# Side-chain replacements in an antibody Fv modelled against a dodecin domain-containing protein

The target was a dodecin domain-containing protein from Halobacteria.

Target sequence: MTVVKIIKVLGTSGESFDHAAQEAVHEASQTVEDIHGIEVEDQTATVEDGEIVEYKSTVEVAFPVKHGEE

Starting Fv, with heavy (HC) and light (LC) chains each numbered sequentially: VH: EVQLLESGGGLVQPGGSLRLSCAASGFIDRILEEGWVRQAPGKGLEWVSSIMVFAEETYYADSVKGRFTISRDNSKNTLYLQMNSLRAEDTAVYYCAKLSLDSGGLLYVYWGQGTLVTVSS VL: DIQMTQSPSSLSASVGDRVTITCRASQYIDIVLNWYQQKPGKAPKLLIYSASTLESGVPSRFSGSGSGTDFTLTISSLQPEDFATYYCQQSLSTRWTFGQGTKVEIK

Here is the predicted structure of the unmutated complex.
């Protein structure tokens, strides 16, 4: 049975919500190992002059709890 | 070696406000969550608020929701708790704590020494 | 929220006794459980993290065991400086929760 801890990570992109989610995973992976998966929780964007200029994805990132030595 | 140092406690009248600060004496690697825990005189430990550092998502105990605001200043590596509309039952020692991953990937917690908040007429 | 329930709420013991304190979580938390010692007027002191890993500087008479929902803190031979209140705490959830505490008193 794999127990996971979940953290929320915000990613941003000038290109798309999908790319923003990937950036969130990249950022989290610098701190945690063995990310099992993500769940997209929220997506928002900044709009200027009728154009989307920034995409934001908030994702839940799951990683396994490690067990120490006996 | 690394210690958390709270400040900003004191005596305040009901309905008043205080801002607590928490600073680390050195670098803490791989922080996941930061938070505040309080202890009223003669009582147990009560979680007050947490922030998930990667999204700055905030969480509050029901007893403080709408009155307290947790925040971080990343440039100063400082955690804050803004306490508004204080009540007598908010009287407590307030501790900051930071949850990190140690070198083996185990969840580890750093604690501060506490700062006293007294809400009294 | 994950409820943490400690037993007993208090106990009386003599120096040299073996003391056992239990903590039960309302949900499965694997090993994400800390134990703290607190003496009157002092901040809580971390004794054990990840259910069984002893914090640096903590005497070896302290040990922790358990996983899932049932956890135990054991003091193999109680010393005078061990009279204190002990708390368990989970940090699997961001809404950290604590047991109500167990006061260990001198008999």
């Amino acid at each position: 049975m794999t127990v996971v801890k979940i953290i929320k990570v915000l990613g941003t992109s000038g290109e798309s919500f999908d790319h923003a989610a990937q950036e969130a995973v990249h950022e989290a992976s610098q701190t945690v190992e063995d990310i099992h998966g993500i769940e997209v929780e929220d997506q928002t964007a900044t709009v200027e002059d009728g154009e989307i200029v920034e995409y934001k994805s908030t994702v839940e990132v799951a990683f396994p709890v490690k067990h120490g030595e006996e | 070696e690394v210690q958390l140092l709270e400040s900003g406690g004191g005596l305040v009248q009901p309905g008043g406000s205080l801002r607590l600060s928490c600073a680390a004496s050195g670098f803490i690697d791989r922080i996941l969550e930061e938070g505040w825990v309080r202890q009223a005189p003669g009582k147990g430990l009560e979680w007050v608020s947490s922030i998930m550092v990667f999204a700055e998502e905030t969480y509050y105990a029901d007893s403080v929701k709408g009155r307290f605001t947790i925040s971080r200043d990343n440039s100063k590596n400082t955690l804050y708790l803004q306490m508004n509309s204080l009540r007598a039952e908010d009287t407590a020692v307030y501790y900051c704590a930071k949850l990190s991953l140690d070198s083996g990937g185990l969840l580890y917690v750093y604690w501060g020494q506490g700062t006293l908040v007294t809400v009294s007429s | 929220d994950i409820q943490m329930t400690q037993s007993p709420s208090s106990l009386s013991a003599s120096v040299g006794d073996r003391v056992t304190i239990t903590c039960r979580a309302s949900q499965y938390i694997d090993i994400v459980l800390n134990w703290y010692q607190q003496k009157p007027g002092k901040a809580p002191k971390l004794l054990i993290y990840s259910a069984s890993t002893l914090e640096s500087g903590v005497p070896s008479r302290f040990s922790g065991s358990g996983s899932g929902t049932d956890f135990t803190l054991t003091i193999s031979s109680l010393q005078p400086e061990d009279f204190a209140t002990y708390y368990c705490q989970q940090s699997l959830s961001t809404r950290w929760t604590f047991g109500q505490g167990t006061k260990v008193e001198i008999k």

All structures and all effects on binding described here were computed, and none was measured.

## CDR-H1 and CDR-H2 between strand and helix

The first design carried HC L32E, in CDR-H1. The original leucine only grazed target Lys5, Ile7, Thr31, Val32 and Phe63. The binder with this replacement was predicted to underperform the parent, the best design so far, by a wide margin. No reliable pose emerged, so new contacts could not be assigned. A carboxylate was probably costly to shield from water beside this largely nonpolar patch.

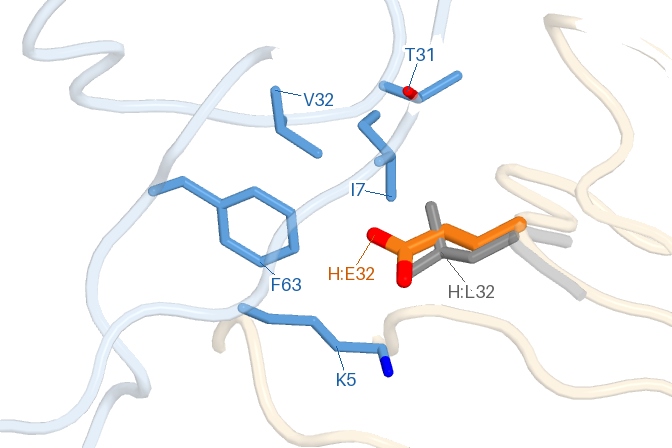
HC L32E near target Lys5, Ile7, Thr31, Val32 and Phe63, with the old side chain in gray, the new one in orange and target residues in blue. Here and below, any dashes link polar atoms that lie close in one sampled model; the description keeps to bonds found in a majority of the models.

HC L32Q put a neutral amide in place of the same lightly touching leucine. For this variant, predicted binding deteriorated sharply, and the pose was again uncertain. Charge alone therefore could not explain both results. The position appeared to need a hydrophobic side chain, whether to face the target or to support its own loop.

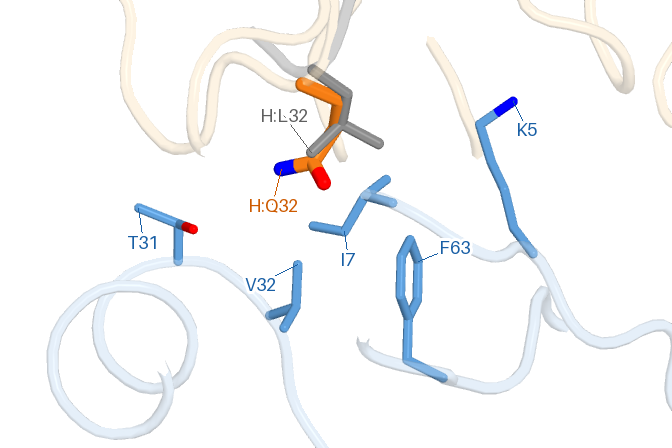
HC L32Q near target Lys5, Ile7, Thr31, Val32 and Phe63.

HC F54M altered a CDR-H2 residue that lay against target Ile7 and Val9 on a strand and Glu27 and Thr31 on the helix, with a main-chain hydrogen bond to Leu10. After this replacement, the binder showed a predicted gain in affinity and became the parent. Methionine kept these contacts, except that Ala28 replaced Glu27. Its flexible chain probably fitted between strand and helix more easily than a rigid ring.

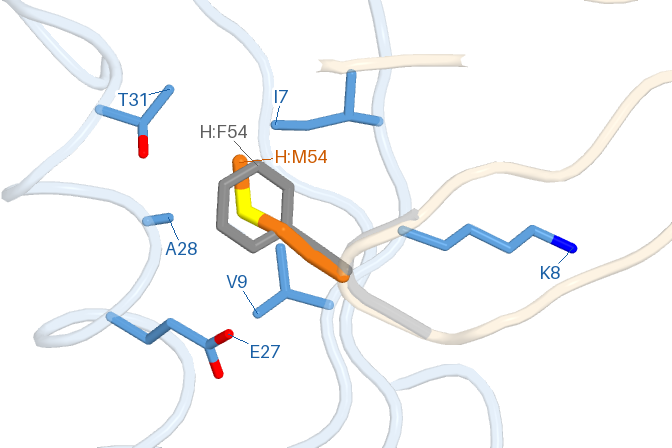
HC F54M among target Ile7, Val9, Glu27, Ala28 and Thr31.

## Around target Lys5 and Lys8

HC L107I/LC T94I changed two neighbours of target Lys5: the CDR-H3 leucine rested against it, and the CDR-L3 threonine only brushed it. Modelled binding was diminished by the pair. HC Ile107 still met Lys5, and HC Leu32 now packed there too, whereas LC Ile94 made no lasting contact. These small shifts did not explain the loss.

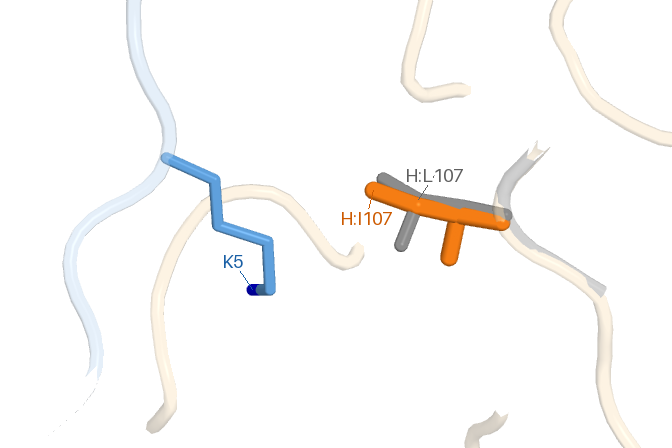
HC L107I beside target Lys5.

In HC E57N/LC S91Q, the CDR-H2 glutamate had lain along target Lys8 and formed a salt bridge with it, while the CDR-L3 serine had hydrogen-bonded to target Lys5 through its backbone. The predicted result was poorer binding. HC Asn57 still touched Lys8 without the charge pairing, LC Gln91 kept the backbone bond, and HC Met54 lost target Ala28. The missing salt bridge was a plausible cause, although the two replacements were not separated.

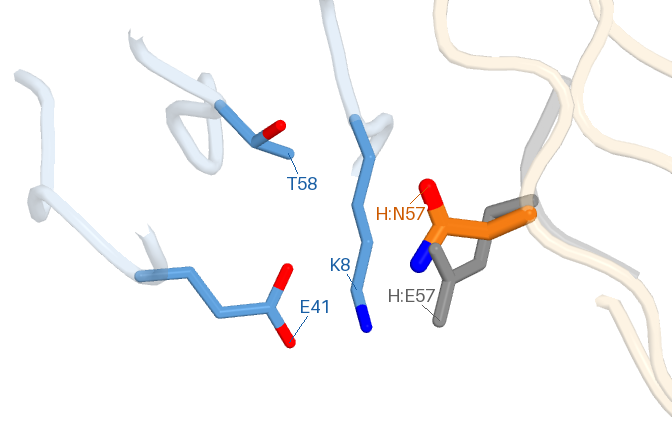
HC E57N with target Lys8, Glu41 and Thr58.

## The terminal segments and the adjoining strand

HC G105A/LC D30V replaced a CDR-H3 glycine that skimmed target Lys66 and a CDR-L1 aspartate that contacted target Val3 and His67, hydrogen-bonding to the latter. For this binder, the computed association was strongly disfavored relative to the parent. The complex could not be placed with confidence. Valine's side chain cannot hydrogen-bond to histidine, and alanine restricts a loop more than glycine, so either could have contributed.

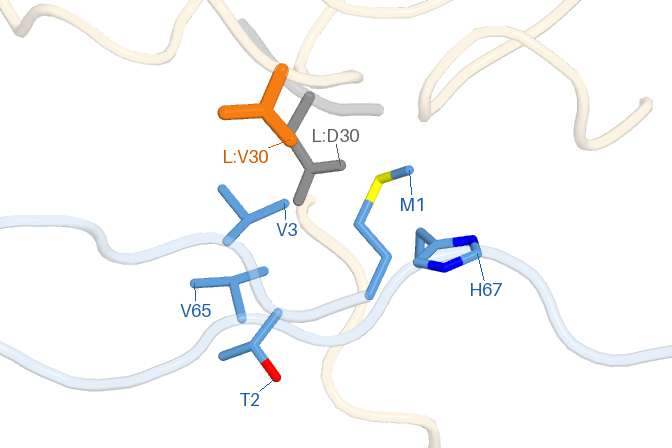
LC D30V near target Met1, Thr2, Val3, Val65 and His67.

HC M52E/G105S changed the same glycine together with a CDR-H2 methionine that packed against target Ile7 and Lys8. The binder was predicted to roughly match the parent, which was retained. HC Glu52 left Ile7 but stayed against Lys8 and hydrogen-bonded to its backbone, while HC Ser105 bonded to target Glu33. New polar contacts may have offset the lost packing. Glycine was apparently not indispensable, which cast more suspicion on LC D30V in the preceding design.

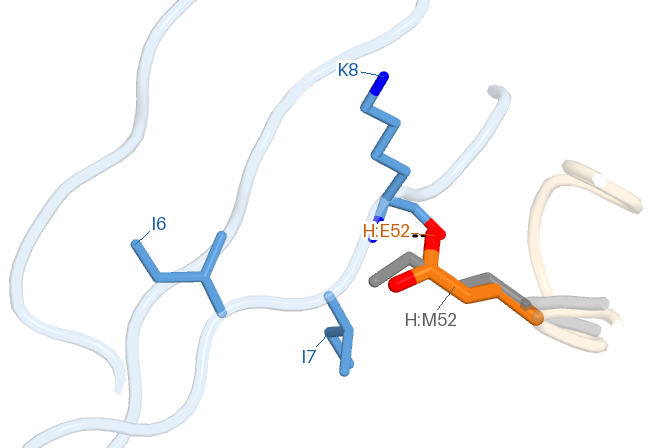
HC M52E beside target Ile6, Ile7 and Lys8.

HC L101I/LC L92T replaced two leucines. The one in CDR-H3 touched target Val32; the one in CDR-L3 covered target Val3 and Lys5 and made a backbone hydrogen bond to Lys5. For this variant, predicted binding deteriorated severely. HC Ile101 added target Phe63, but LC Thr92 kept only the hydrogen bond. Contacts shifted elsewhere too: HC Met54 traded target Ile7 and Ala28 for Glu27, HC Leu32 picked up Ile7, HC Leu106 left His67, and HC Gly105 bonded to the Lys66 backbone. Lost packing at LC 92 may have unsettled the interface, though neither replacement was tested alone.

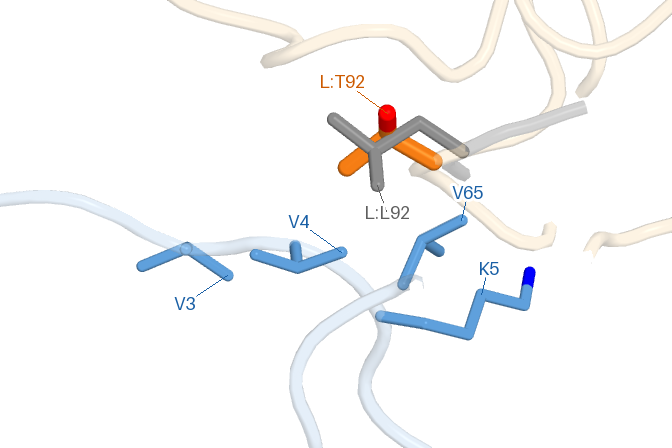
LC L92T near target Val3, Val4, Lys5 and Val65.

## The loops along the N-terminal strand

HC E34D/M54F shortened a glutamate that had no persistent target contact and restored phenylalanine where methionine lay against target Ile7, Val9, Ala28 and Thr31. After these replacements, the binder showed a predicted loss in affinity. HC Asp34 also stayed clear of the target, and HC Phe54 again touched Glu27 instead of Ala28. Given the earlier single comparison at HC 54, the reversion probably accounted for at least part of the loss.

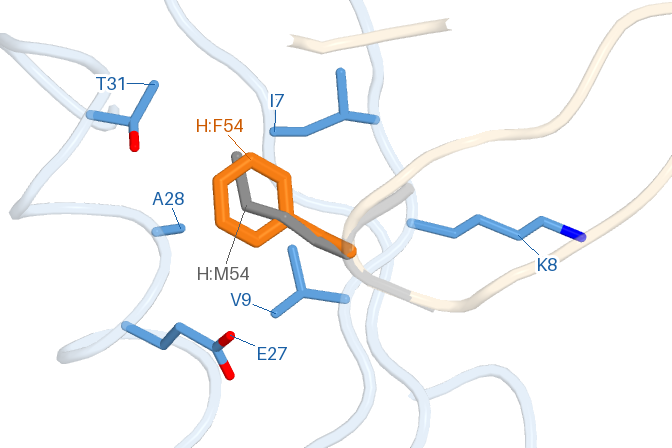
HC M54F among target Ile7, Val9, Glu27, Ala28 and Thr31.

LC S91K was examined alone, at the serine whose backbone bonded to target Lys5. Modelled binding was reduced by it. The bond survived, but HC Leu107 lost its hold on Lys5, while HC Leu32 gained target Ile7. A long cationic side chain may have crowded neighbouring loops or been repelled by Lys5. Crowding would also fit the earlier design containing glutamine here.

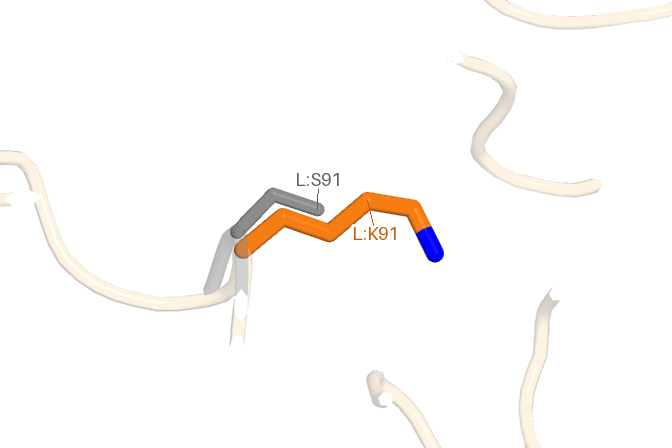
LC S91K, with no target residue close enough to be drawn.

HC A55K enlarged a CDR-H2 alanine that sat against target Lys8 and Val9 and shared a main-chain hydrogen bond with Lys8. The prediction was much poorer binding. Lysine kept all of this and also reached target Leu10 and Thr58, so lost contacts were not the explanation. Its bulk, or a positive charge close to Lys8, probably outweighed the extra packing.

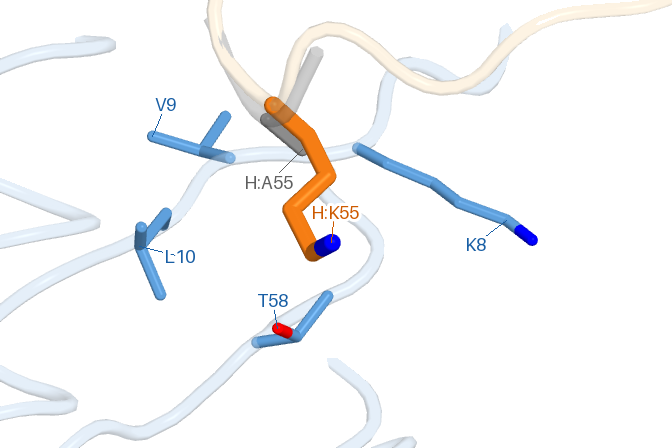
HC A55K beside target Lys8, Val9, Leu10 and Thr58.

HC M52I introduced a branched residue where methionine spanned target Ile7 and Lys8. For this binder, the computed association was disfavored relative to the parent. Isoleucine touched only Lys8, and HC Met54 also lost Ile7. Glutamate had likewise given up Ile7, but isoleucine offered no hydrogen bond in return, which may explain the difference.

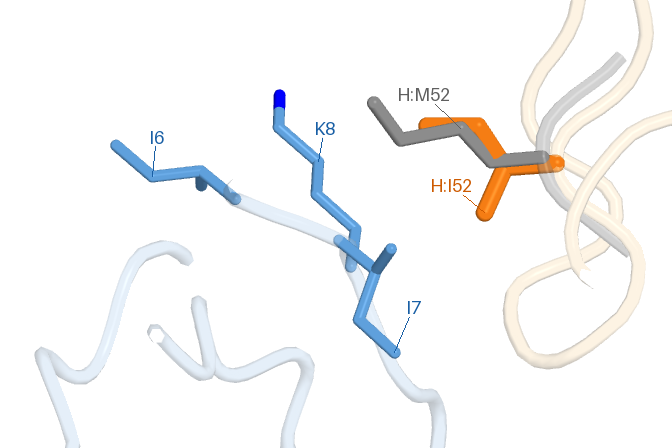
HC M52I beside target Ile6, Ile7 and Lys8.

HC Y59F/LC T94I removed hydroxyl groups from two peripheral residues, which only grazed target Lys8 and Lys5, respectively. The binder was predicted to perform about as well as the parent, which stayed in place. Neither new residue held a stable target contact, and both hydroxyls seemed dispensable. This pointed tentatively to HC L107I as the cause of the earlier loss with LC T94I.

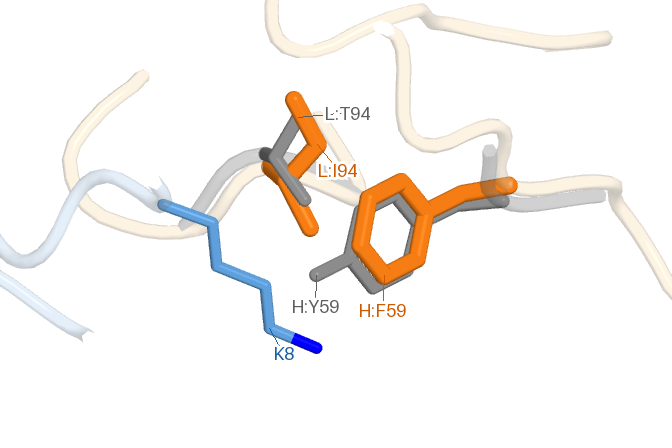
HC Y59F/LC T94I with target Lys8.

## The C-terminal tail, strand edge and helix end

LC S52Y/S91D changed a CDR-L2 serine with no lasting target contact and the serine bonded to target Lys5. For this variant, predicted binding improved, and it became the parent. LC Tyr52 reached the target's tail, lying against Gly68 and Glu70 and hydrogen-bonding to the Gly68 backbone. LC Asp91 kept the backbone bond to Lys5, although HC Arg30 lost its bond to target Thr31. The tyrosine's added surface and a short acidic residue near Lys5 could each have helped, but no salt bridge from LC Asp91 appeared.

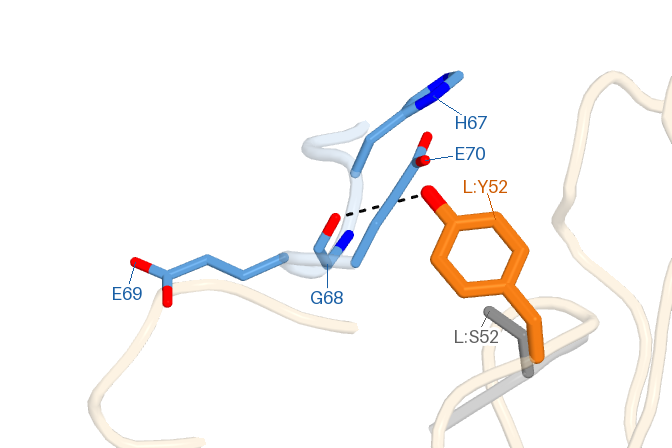
LC S52Y beside target His67, Gly68, Glu69 and Glu70.

HC M52E/A55S replaced the methionine against target Ile7 and Lys8 and the alanine against Lys8 and Val9, whose main chain bonded to Lys8. After these replacements, the binder showed a predicted gain in affinity and became the parent. Both new residues hydrogen-bonded to the Lys8 backbone; serine preserved the alanine's packing, whereas glutamate gave up the methionine's. Polar side chains probably suited the exposed edge of this strand. HC M52E had made little difference alongside HC G105S, so the gain may have depended on the serine or on the changed light chain.

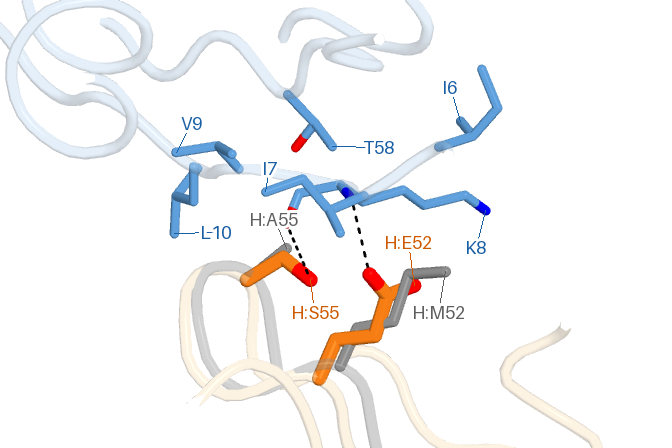
HC M52E/A55S along target Ile6, Ile7, Lys8, Val9 and Leu10.

HC L101W enlarged the leucine that by then rested on target Thr31 and Val32, at the end of the helix. Modelled binding was greatly diminished by it. Tryptophan kept Val32 and exchanged Thr31 for Phe63. HC Leu106 lost target Lys66 and Gly68, while HC Arg30 gained a salt bridge to target Glu33. The indole probably pushed CDR-H3 away from the tail; as with isoleucine here, reaching Phe63 brought no evident benefit.

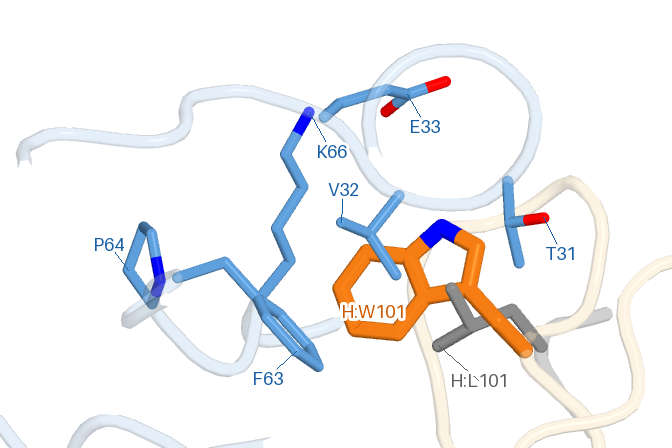
HC L101W near target Thr31, Val32, Glu33, Phe63 and Lys66.

## What the target asks of a binder

The best design carried HC M52E/F54M/A55S and LC S52Y/S91D. It was predicted to bind far better than the starting Fv, with a confidently modelled interface.

Final sequences: VH: EVQLLESGGGLVQPGGSLRLSCAASGFIDRILEEGWVRQAPGKGLEWVSSIEVMSEETYYADSVKGRFTISRDNSKNTLYLQMNSLRAEDTAVYYCAKLSLDSGGLLYVYWGQGTLVTVSS VL: DIQMTQSPSSLSASVGDRVTITCRASQYIDIVLNWYQQKPGKAPKLLIYSAYTLESGVPSRFSGSGSGTDFTLTISSLQPEDFATYYCQQDLSTRWTFGQGTKVEIK

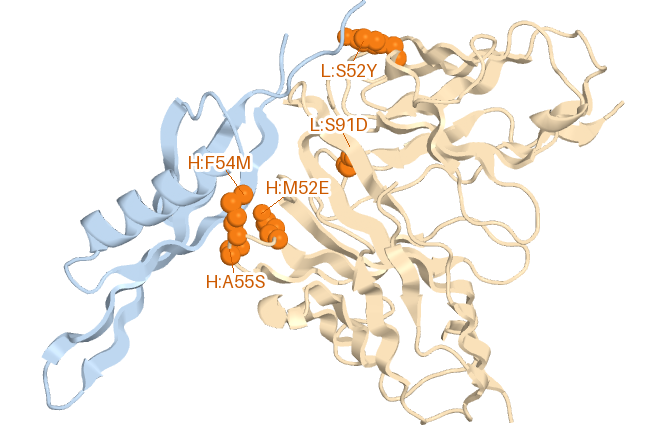
The final complex, with the target in pale blue, the binder in pale orange and side chains differing from the start as orange spheres.

The predictions favored a binder that followed the target's N-terminal strand with hydrogen bonds, from LC Asp91 and Leu92 at Lys5, HC Glu52 and Ser55 at Lys8, and HC Met54 at Leu10. Acidic partners for the target lysines persisted throughout the improved designs: HC Glu33 for Lys5 and HC Glu57 for Lys8. Between strand and helix, flexible methionine was preferred to phenylalanine at HC 54. Leucine remained the favored residue at HC 32 and 101 and, on evidence from paired replacements, at HC 107 and LC 92. The target's tail was held by HC Leu106, a hydrogen bond from LC Asp30 to His67, and the ring of LC Tyr52.

The predictions argued against polar residues at HC 32, lysine at HC 55 or LC 91, isoleucine at HC 52 and tryptophan at HC 101. They favored side chains that fitted without disturbing neighbouring loops over those that simply touched more of the target.